# Antibody Fv variants against Staphylococcus ATP synthase F1 subunit alpha

The target is ATP synthase F1 subunit alpha from Staphylococcus.

Target sequence: MLKQDQNKPLPVENQVLIIYALTKGYLDDIPVVDITRFEEEFNQWAKSNASELLNEIKTSGGLPSDETFETAIQDFKKSFSKTEA

Starting Fv, numbered sequentially along each chain: VH: QVQLVQSGAEVKKPGASVKVSCKASGYFFTLDQDHWVRQAPGQGLEWMGTIIHELRLANYAQKFQGRVSMTRDTSTSTVYMELSSLRYEDTAVYYCARDSGLTIDDGYIRVHPVLAYWGQGTLVTVSS VL: QSVLTQPASVSGSPGQSITISCTGTSSKIISRKRLSWYQQHPGKAPKLMIYEVSKRPSGVSSRFSGSKSGNTASLTISGLQAEDEADYYCFSDADAFIYVFGGGTKLTVL

Predicted complex (target, then binder):
Amino acid sequence: MLKQDQNKPLPVENQVLIIYALTKGYLDDIPVVDITRFEEEFNQWAKSNASELLNEIKTSGGLPSDETFETAIQDFKKSFSKTEA
Amino acid sequence: QVQLVQSGAEVKKPGASVKVSCKASGYFFTLDQDHWVRQAPGQGLEWMGTIIHELRLANYAQKFQGRVSMTRDTSTSTVYMELSSLRYEDTAVYYCARDSGLTIDDGYIRVHPVLAYWGQGTLVTVSS
Amino acid sequence: QSVLTQPASVSGSPGQSITISCTGTSSKIISRKRLSWYQQHPGKAPKLMIYEVSKRPSGVSSRFSGSKSGNTASLTISGLQAEDEADYYCFSDADAFIYVFGGGTKLTVL
């Protein structure tokens, strides 16, 4: 049996957060070299700081409001350090 | 270049269901969103719902909750919209449209235009 | 029903400039960068004219421009031509992955 099943992909609720950020343009000002790190740090940050949002996405048949997503993304971005040129 | 080709016109009785297909040709981005929009005769455009392909999630306008199902078949590059419990008010032209995906430009992500590509429309007539 | 309000009709003469408004129930809708404008001629699918409030896709005449102020986005058509006679719709996020069209504006060129 292959071990890939034990390294599960990102939970769907985390994927919704990152897809929301990407498609709504919240990453337009983030250098591409920082995108992988942004995703990693955002997912880690959300576990502690947006756990209610993640749980709502996970358990709800609908999605949280724009305001809820935007608040989480903007709060994380305040602490995110971009790579300087 | 993306082209969206829809299935042909349909005539249905009240209470029936209709399933409209929209086949994409040309090249495809994995983060594209596929939308369904309808237009009743002499009326404006009405957004019905969207599919986020990568997440296999569909999100619908509240008006259609419980009556609409939107799905995608990646092997055929085709999206489907099924509307059940048809009423006379559902007589409309139904369009599929594609939200463009993302590119990288100058070391940054660029978001493509929303609803950049449209199908030709499918007339669904609900009549006794 | 629609969180975006447009006038039902506007008219102008060839060569004039006209403006079509799209007013949101909240300034958040207008400020989200994802507001777009569509032109529709009778019997045809809509065509994207403006995206991200003010950006023009390749192939769209520079006579078309977009802007916003407060809760209102505006589509301006300068040098009005007979071919501009059509219906015009604004489109934006109403909520996360929930979208809405404005009611549409019929432009008549006299």

All structures and binding outcomes in this document are computational predictions, not measurements.

## Variant 1

Heavy Ile109 to Leu, light Asp93 to Glu and light Tyr99 to Ser together score below the starting design. Ile109 lies against target Val32 and Ile35, Asp93 forms a salt bridge with target Lys24, and Tyr99 has no stable contact. The variant cannot be placed reliably. The first two changes preserve chemistry, so shape or reach may matter.

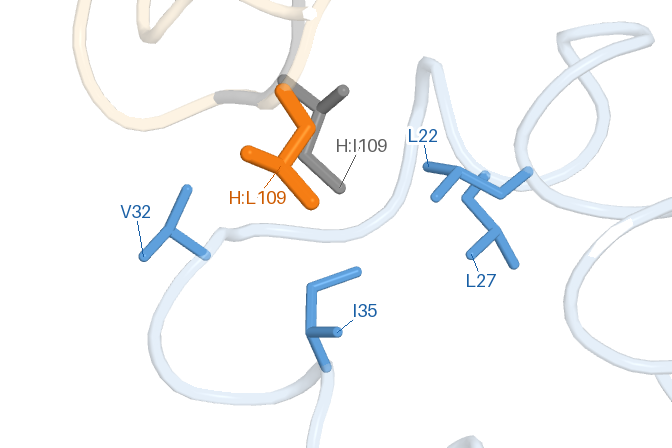
Heavy Ile109 to Leu near target Val32 and Ile35, with the old side chain gray, the new one orange and target residues blue. Only one of the repeated predictions is pictured each time, with dashes for its possible hydrogen bonds; a bond that most other predictions lack is treated as absent in the text.

## Variant 2

Heavy Leu55 to Phe, light Ala96 to Asp and light Tyr99 to Arg lower predicted affinity. In the starting design, Leu55 touches target Gln15, Val16 and Ile19, while Ala96 meets target Tyr20 and Phe69 and hydrogen-bonds through its backbone to target Asp66. No dependable pose emerges, but a new carboxylate beside that aspartate could be repelled.

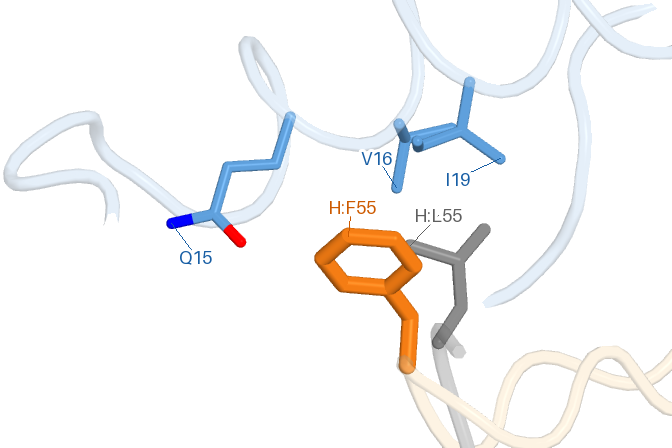
Heavy Leu55 to Phe beside target Gln15, Val16 and Ile19.

## Variant 3

With heavy Thr30 to Arg, Leu31 to Ala and Leu57 to Phe, predicted affinity rises. Where Thr30 has no lasting contact, Arg30 lies against target Leu2 and forms a salt bridge with target Glu39. Leu57 only grazes target Val16, whereas the broader Phe57 covers it along with target Gly61 and Gly62. Ala31 stays marginal. The added charge pair and packing plausibly both help, and all three changes enter the current lead.

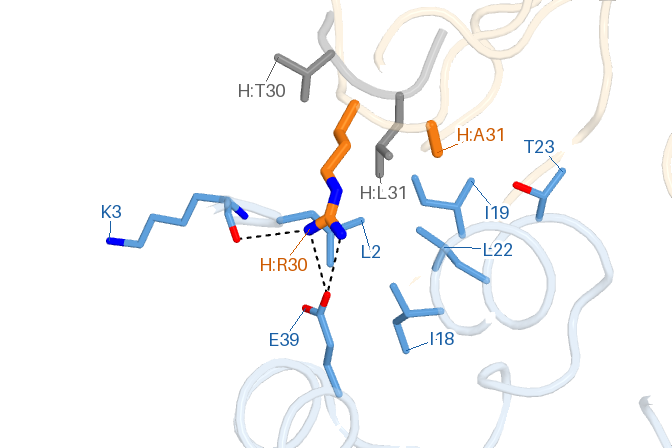
Heavy Thr30 to Arg and Leu31 to Ala near target Leu2, Leu22 and Glu39, with the old binder laid onto the new pose.

## Variant 4

Heavy Gln33 to Leu with light Ala96 to Pro is disfavored by the calculation. Neither residue at heavy 33 engages the target steadily. Pro96 keeps alanine's contact with target Tyr20 and adds target Lys24, so the contacts do not explain the decline.

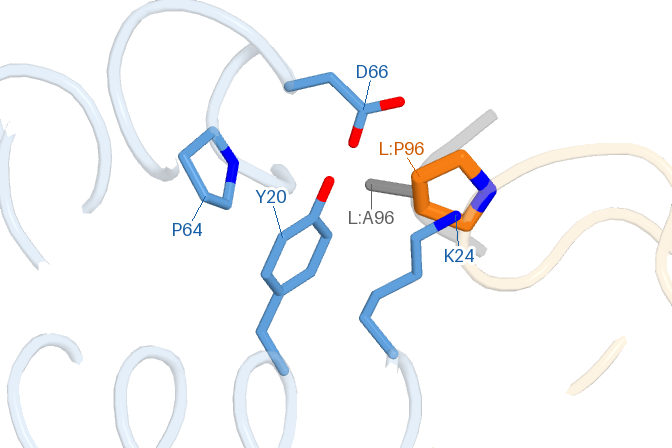
Light Ala96 to Pro beside target Tyr20, Lys24 and Asp66.

## Variant 5

Heavy Phe57 to Trp, Ile104 to Leu and Tyr108 to Trp score far below the current lead. In the lead, Phe57 covers target Val16, Gly61 and Gly62, Ile104 meets target Val32, and Tyr108 lies along target Asp29, Ile30 and Pro31. The larger indole rings may fit poorly, though the variant's pose is too uncertain to tell.

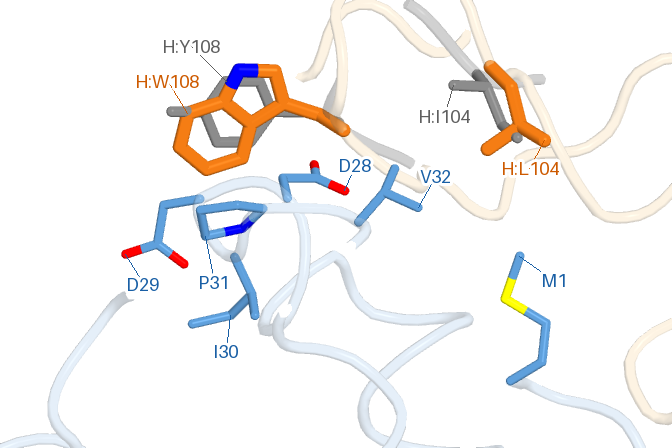
Heavy Tyr108 to Trp and Ile104 to Leu near target Asp29 through Val32.

## Variant 6

After heavy Phe57 to Lys, Asn59 to His and Arg110 to Asn, predicted affinity falls sharply. Lysine puts a charge where the ring meets target Val16, and asparagine may be too short to keep Arg110's hydrogen bond to the target Asp28 backbone. Asn59 only brushes target Leu63. Without a reliable new pose, these explanations remain inferences.

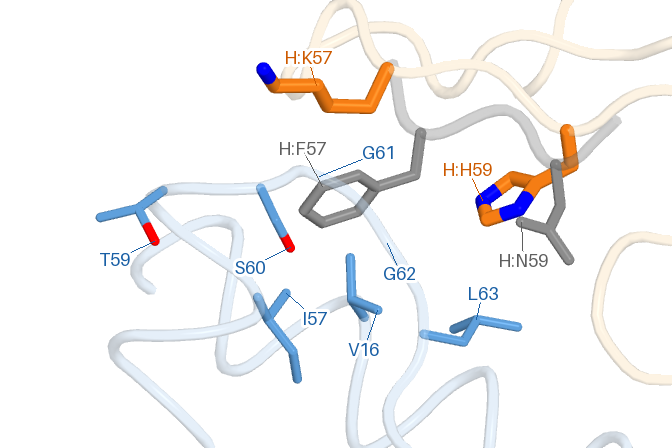
Heavy Phe57 to Lys and Asn59 to His near target Val16, Gly61, Gly62 and Leu63.

## Variant 7

Heavy Val111 to Leu, light Arg32 to Glu and light Tyr99 to Thr are strongly disfavored. Val111 rests on target Leu22, while Arg32 and Tyr99 graze target Lys24 and Thr23, respectively. The variant has no trustworthy placement. Crowding at heavy 111 or the charge reversal near an acid-rich surface could contribute.

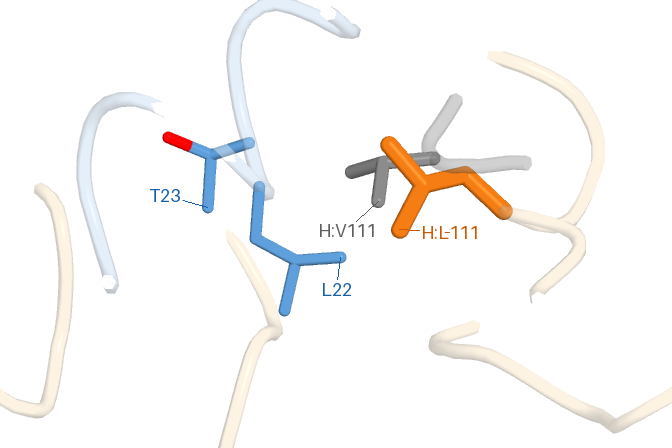
Heavy Val111 to Leu beside target Leu22 and Thr23.

## Variant 8

For heavy Arg30 to Tyr, light Arg32 to His and light Arg34 to Phe, predicted affinity is lower. Tyr30 contacts target Met1, Leu2 and Ile19 and hydrogen-bonds to that leucine's backbone, but loses the salt bridge to target Glu39. Phe34 trades a hydrogen bond to the target Thr23 backbone for packing against target Lys24, and His32 makes no stable contact.

Elsewhere, light Lys33 pairs with target Asp28 and light Ala96 bonds to target Asp66. The lost Arg30 charge pair may outweigh these gains.

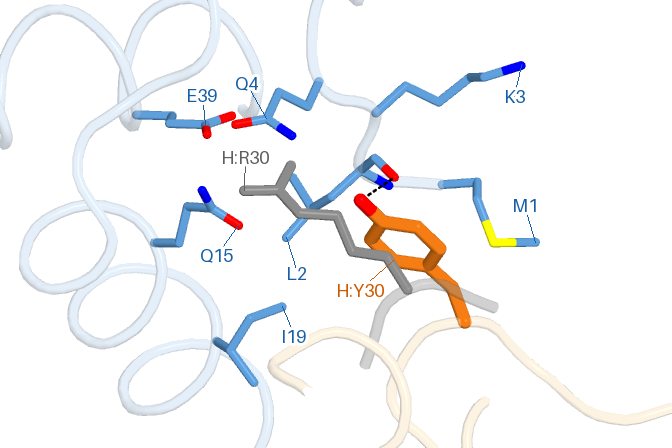
Heavy Arg30 to Tyr among target Met1, Leu2, Ile19 and Glu39.

## Variant 9

Heavy Arg30 to Asp, heavy Phe57 to Ser and light Arg34 to Tyr score far below the current lead. Aspartate would face target Glu39 with a like charge, serine offers little surface to target Val16, and the arginine bonding to target Thr23 is gone. Repulsion and lost packing are plausible causes, although the pose is unresolved.

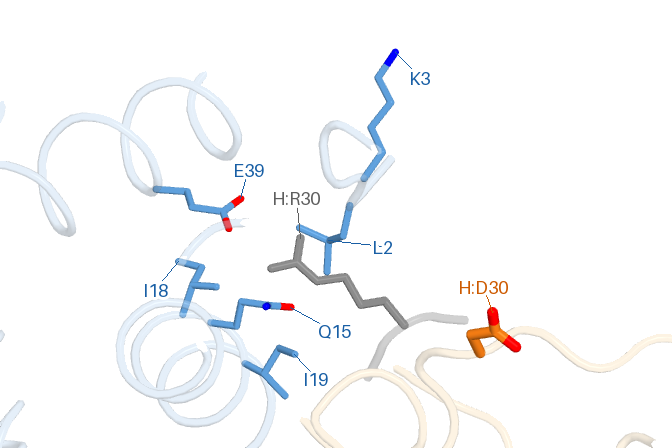
Heavy Arg30 to Asp near target Leu2 and Glu39, with the variant laid onto the earlier design's pose.

## Variant 10

Light Arg34 to Ser and Asp95 to Gly score above the current lead. Ser34 gives up the hydrogen bond to the target Thr23 backbone. Gly95 removes a negative charge near target Asp66 and only skims the surface.

Light Lys33 gains a salt bridge to target Asp28, and light Ala96 a backbone hydrogen bond to target Asp66, although light Asp93 now sits near that same acid. The smaller residues may let both loops settle better. Both changes carry forward.

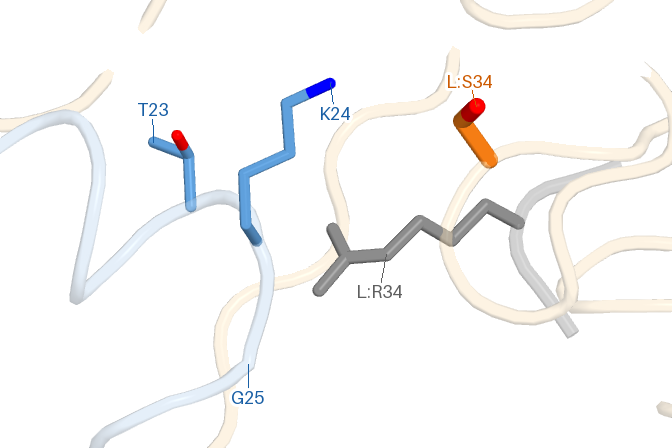
Light Arg34 to Ser beside target Thr23, Lys24 and Gly25.

## Variant 11

With heavy Phe57 to Ile, heavy Ile109 to Phe and light Ala96 to Val, predicted affinity is much lower. Ile57 loses the ring's contact with target Leu63 and only grazes target Val16. Phe109 keeps target Val32 and Ile35, exchanging target Met1 for Leu2 and Leu22. Val96 adds target Tyr20 but loses the bond to target Asp66.

Heavy Leu102 and Ile104 gain packing, while heavy Ile52 leaves target Ile19. The new hydrophobic contacts apparently fail to offset the losses.

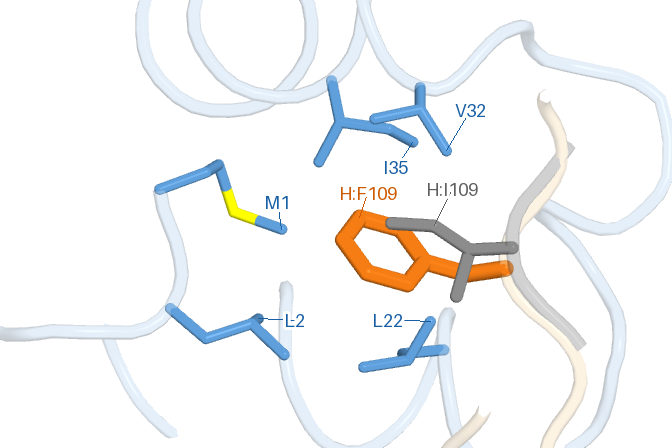
Heavy Ile109 to Phe among target Leu2, Leu22, Val32 and Ile35.

## Variant 12

Heavy Ile109 to Leu plus light Lys33 to Arg is disfavored by the calculation. Leu109 retains target Val32 and Ile35 and swaps target Met1 for Leu22. Arg33 keeps lysine's contacts with target Lys24, Gly25 and Asp28, adding hydrogen bonds to the target backbone at Leu22 and Thr23. These contacts offer no clear reason for the drop.

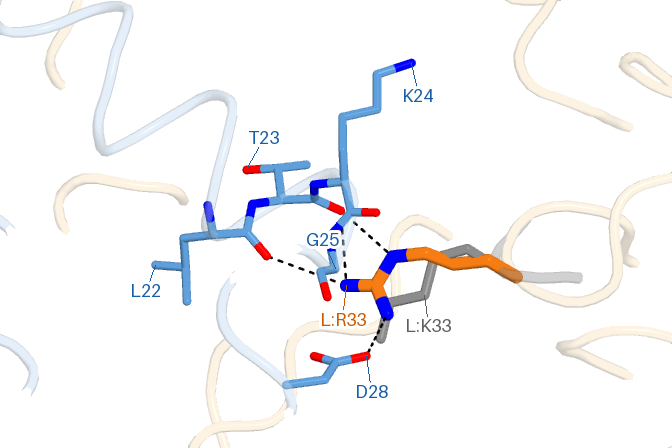
Light Lys33 to Arg near target Leu22, Thr23 and Asp28.

## Variant 13

Light Asp93 to Val, Gly95 to Tyr and Phe97 to Met make predicted affinity fall steeply. Valine cannot keep the salt bridge to target Lys24, tyrosine adds bulk where glycine skims the target, and methionine replaces a ring seated against target Ile19, Tyr20 and Leu63. Any of these could be costly, and there is no reliable pose to distinguish them.

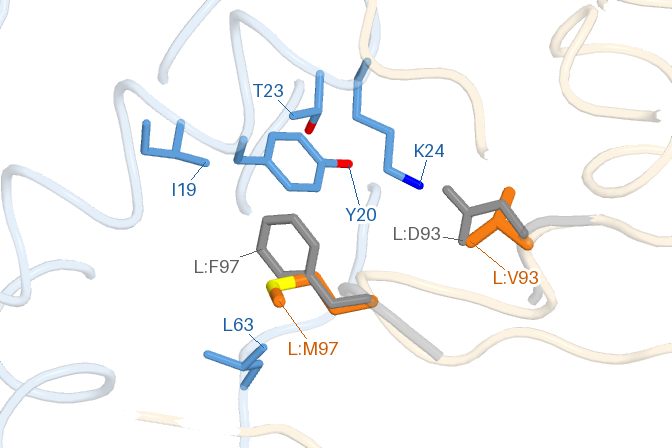
Light Phe97 to Met and Asp93 to Val near target Tyr20, Lys24 and Leu63, with the variant laid onto the earlier design's pose.

## Variant 14

Heavy Leu55 to Gly, heavy Tyr108 to Asn and light Asp93 to Gly score far below the current lead. They remove the leucine against target Gln15 and Val16, the ring along target Asp29 through Pro31, and the charge partner of target Lys24. The variant's placement is uncertain, perhaps because three separate anchors weaken at once.

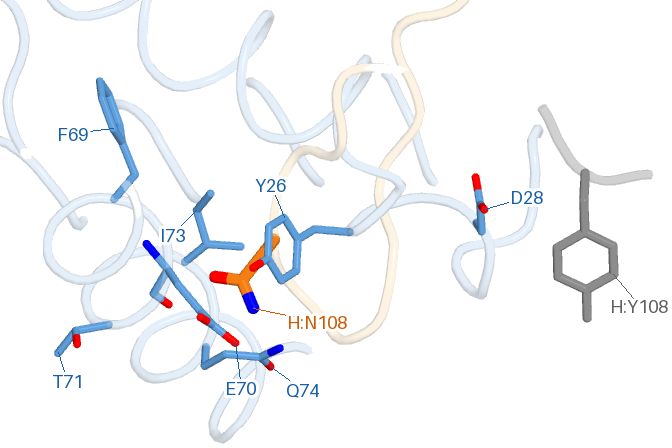
Heavy Tyr108 to Asn with target Tyr26, Asp28 and Phe69, with the variant laid onto the earlier design's pose.

## Variant 15

On changing heavy Ala31 to Phe and Val111 to Thr, predicted affinity falls. Phe31 packs against target Leu22, which alanine only brushes. Thr111 keeps valine's contact with that leucine, and heavy Ile104 gains target Val32. A hydroxyl against a nonpolar surface may be costly, but its effect cannot be separated from the added bulk at heavy 31.

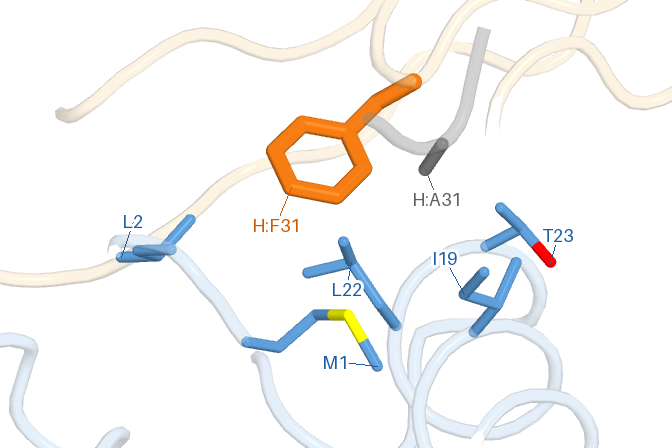
Heavy Ala31 to Phe near target Ile19, Leu22 and Thr23.

## Variant 16

Heavy Gln33 to Leu, light Ala96 to Pro and light Ile98 to Thr are favored by the calculation. Pro96 loses alanine's backbone hydrogen bond to target Asp66, but its ring extends packing from target Leu63 to Tyr20, Asp66 and Phe69. Heavy Asn59 also gains target Leu63. As before, heavy 33 only grazes target Thr23 and light 98 has no stable contact.

The first two changes are disfavored in variant 4, so the difference presumably lies in Thr98 or the intervening light Ser34 and Gly95. A neighboring glycine might help accommodate proline. All three changes join the current lead.

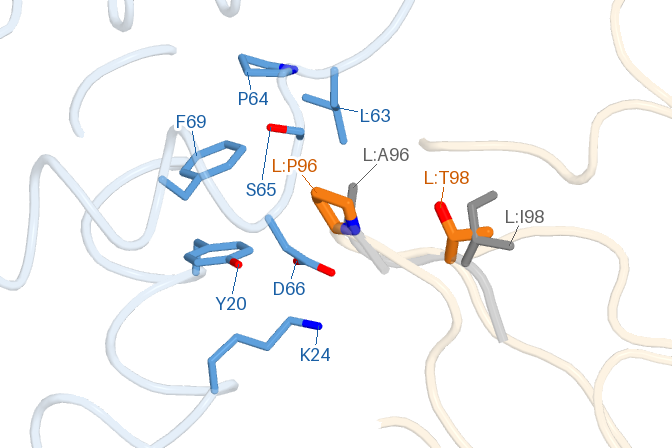
Light Ala96 to Pro and Ile98 to Thr near target Tyr20, Leu63, Asp66 and Phe69.

## Variant 17

With heavy Tyr108 to Trp, heavy Ile109 to Val and light Arg32 to Gln, predicted affinity is far lower. The pose shifts: Trp108 leaves target Asp29 through Pro31 for Ile35 and Thr36, and Val109 loses target Val32 and Ile35, touching only Met1 and Leu2. Light 32 stays unengaged.

Heavy Gly107 and Arg110 lose their hydrogen bonds to the target backbone at Val32 and Asp28, and heavy Asn59 leaves target Leu63. This suggests the original tyrosine and isoleucine help hold CDR-H3 in register.

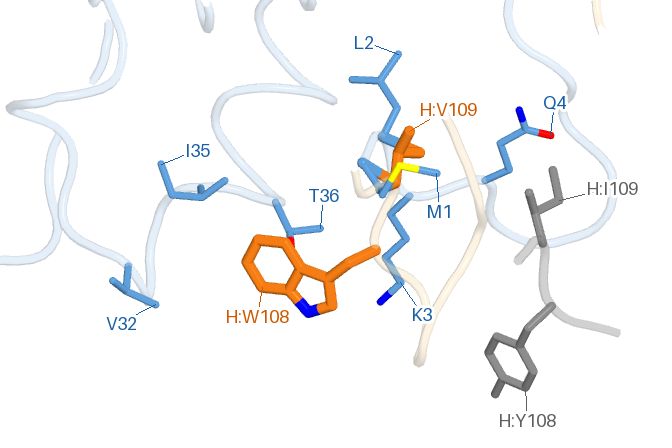
Heavy Tyr108 to Trp and Ile109 to Val near target Leu2, Val32, Ile35 and Thr36, with the old binder laid onto the new pose.

## Variant 18

Heavy Pro113 to Thr and light Lys33 to Arg leave predicted affinity essentially unchanged, and neither is kept. Both residues at heavy 113 just brush target Thr23. Arg33 preserves contacts with target Gly25 and Asp28, adding target Lys24 and a bond to the target Thr23 backbone. The result hints that heavy Leu109 is the liability in variant 12, though the backgrounds differ.

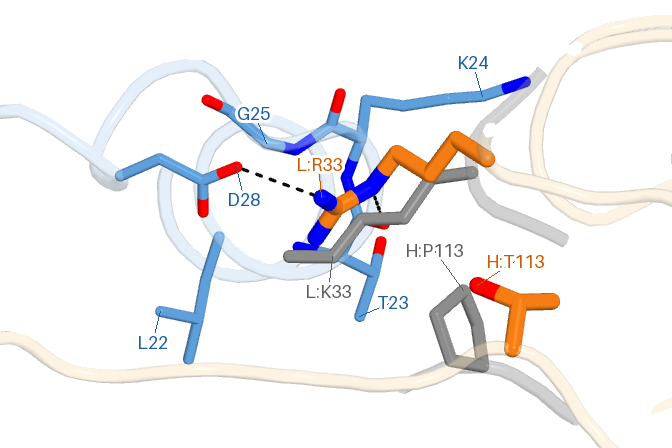
Light Lys33 to Arg and heavy Pro113 to Thr near target Thr23, Lys24 and Asp28.

## Final design

Variant 16 is the best overall, scoring far above the start with a confidently modelled interface. It carries heavy Arg30, Ala31, Leu33 and Phe57, and light Ser34, Gly95, Pro96 and Thr98.

Final sequence: VH: QVQLVQSGAEVKKPGASVKVSCKASGYFFRADLDHWVRQAPGQGLEWMGTIIHELRFANYAQKFQGRVSMTRDTSTSTVYMELSSLRYEDTAVYYCARDSGLTIDDGYIRVHPVLAYWGQGTLVTVSS VL: QSVLTQPASVSGSPGQSITISCTGTSSKIISRKSLSWYQQHPGKAPKLMIYEVSKRPSGVSSRFSGSKSGNTASLTISGLQAEDEADYYCFSDAGPFTYVFGGGTKLTVL

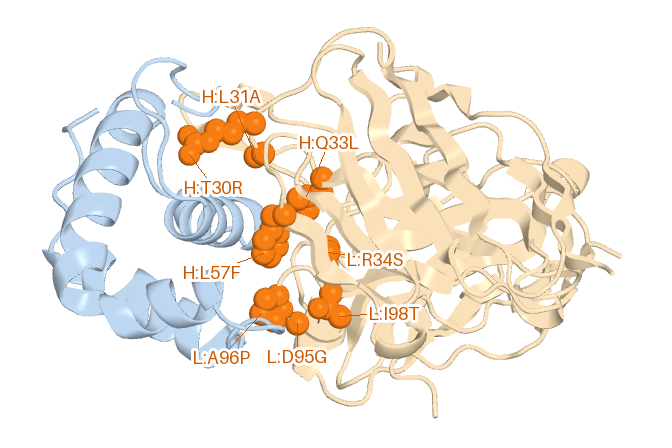
The final complex, with the target pale blue, the binder pale orange and side chains that differ from the start as orange spheres.

## What the target wants

The predictions favor closely fitted, largely nonpolar side chains on two surfaces. Heavy Ile52, Leu55 and Phe57 join light Pro96 and Phe97 over target Gln15, Val16, Ile19, Tyr20, Leu63 and Phe69. Heavy Tyr108, Ile109 and Val111 cover target Asp29 through Val32, Ile35 and Leu22, while heavy Gly107 and Arg110 hydrogen-bond to the target backbone.

They also favor complementary charges: heavy Arg30 with target Glu39, light Lys33 with target Asp28, and light Asp93 with target Lys24. Small residues at light 34 and 95 are favored together, and light Pro96 is favored only alongside them and light Thr98.

The calculations disfavor variants that remove these salt bridges, add acids near target Glu39 or Asp66, replace the phenylalanines at heavy 57 or light 97, or alter heavy 108, 109 or 111 even conservatively. Because every variant combines changes, these single-position preferences are inferences, and extra contacts alone do not ensure higher predicted affinity.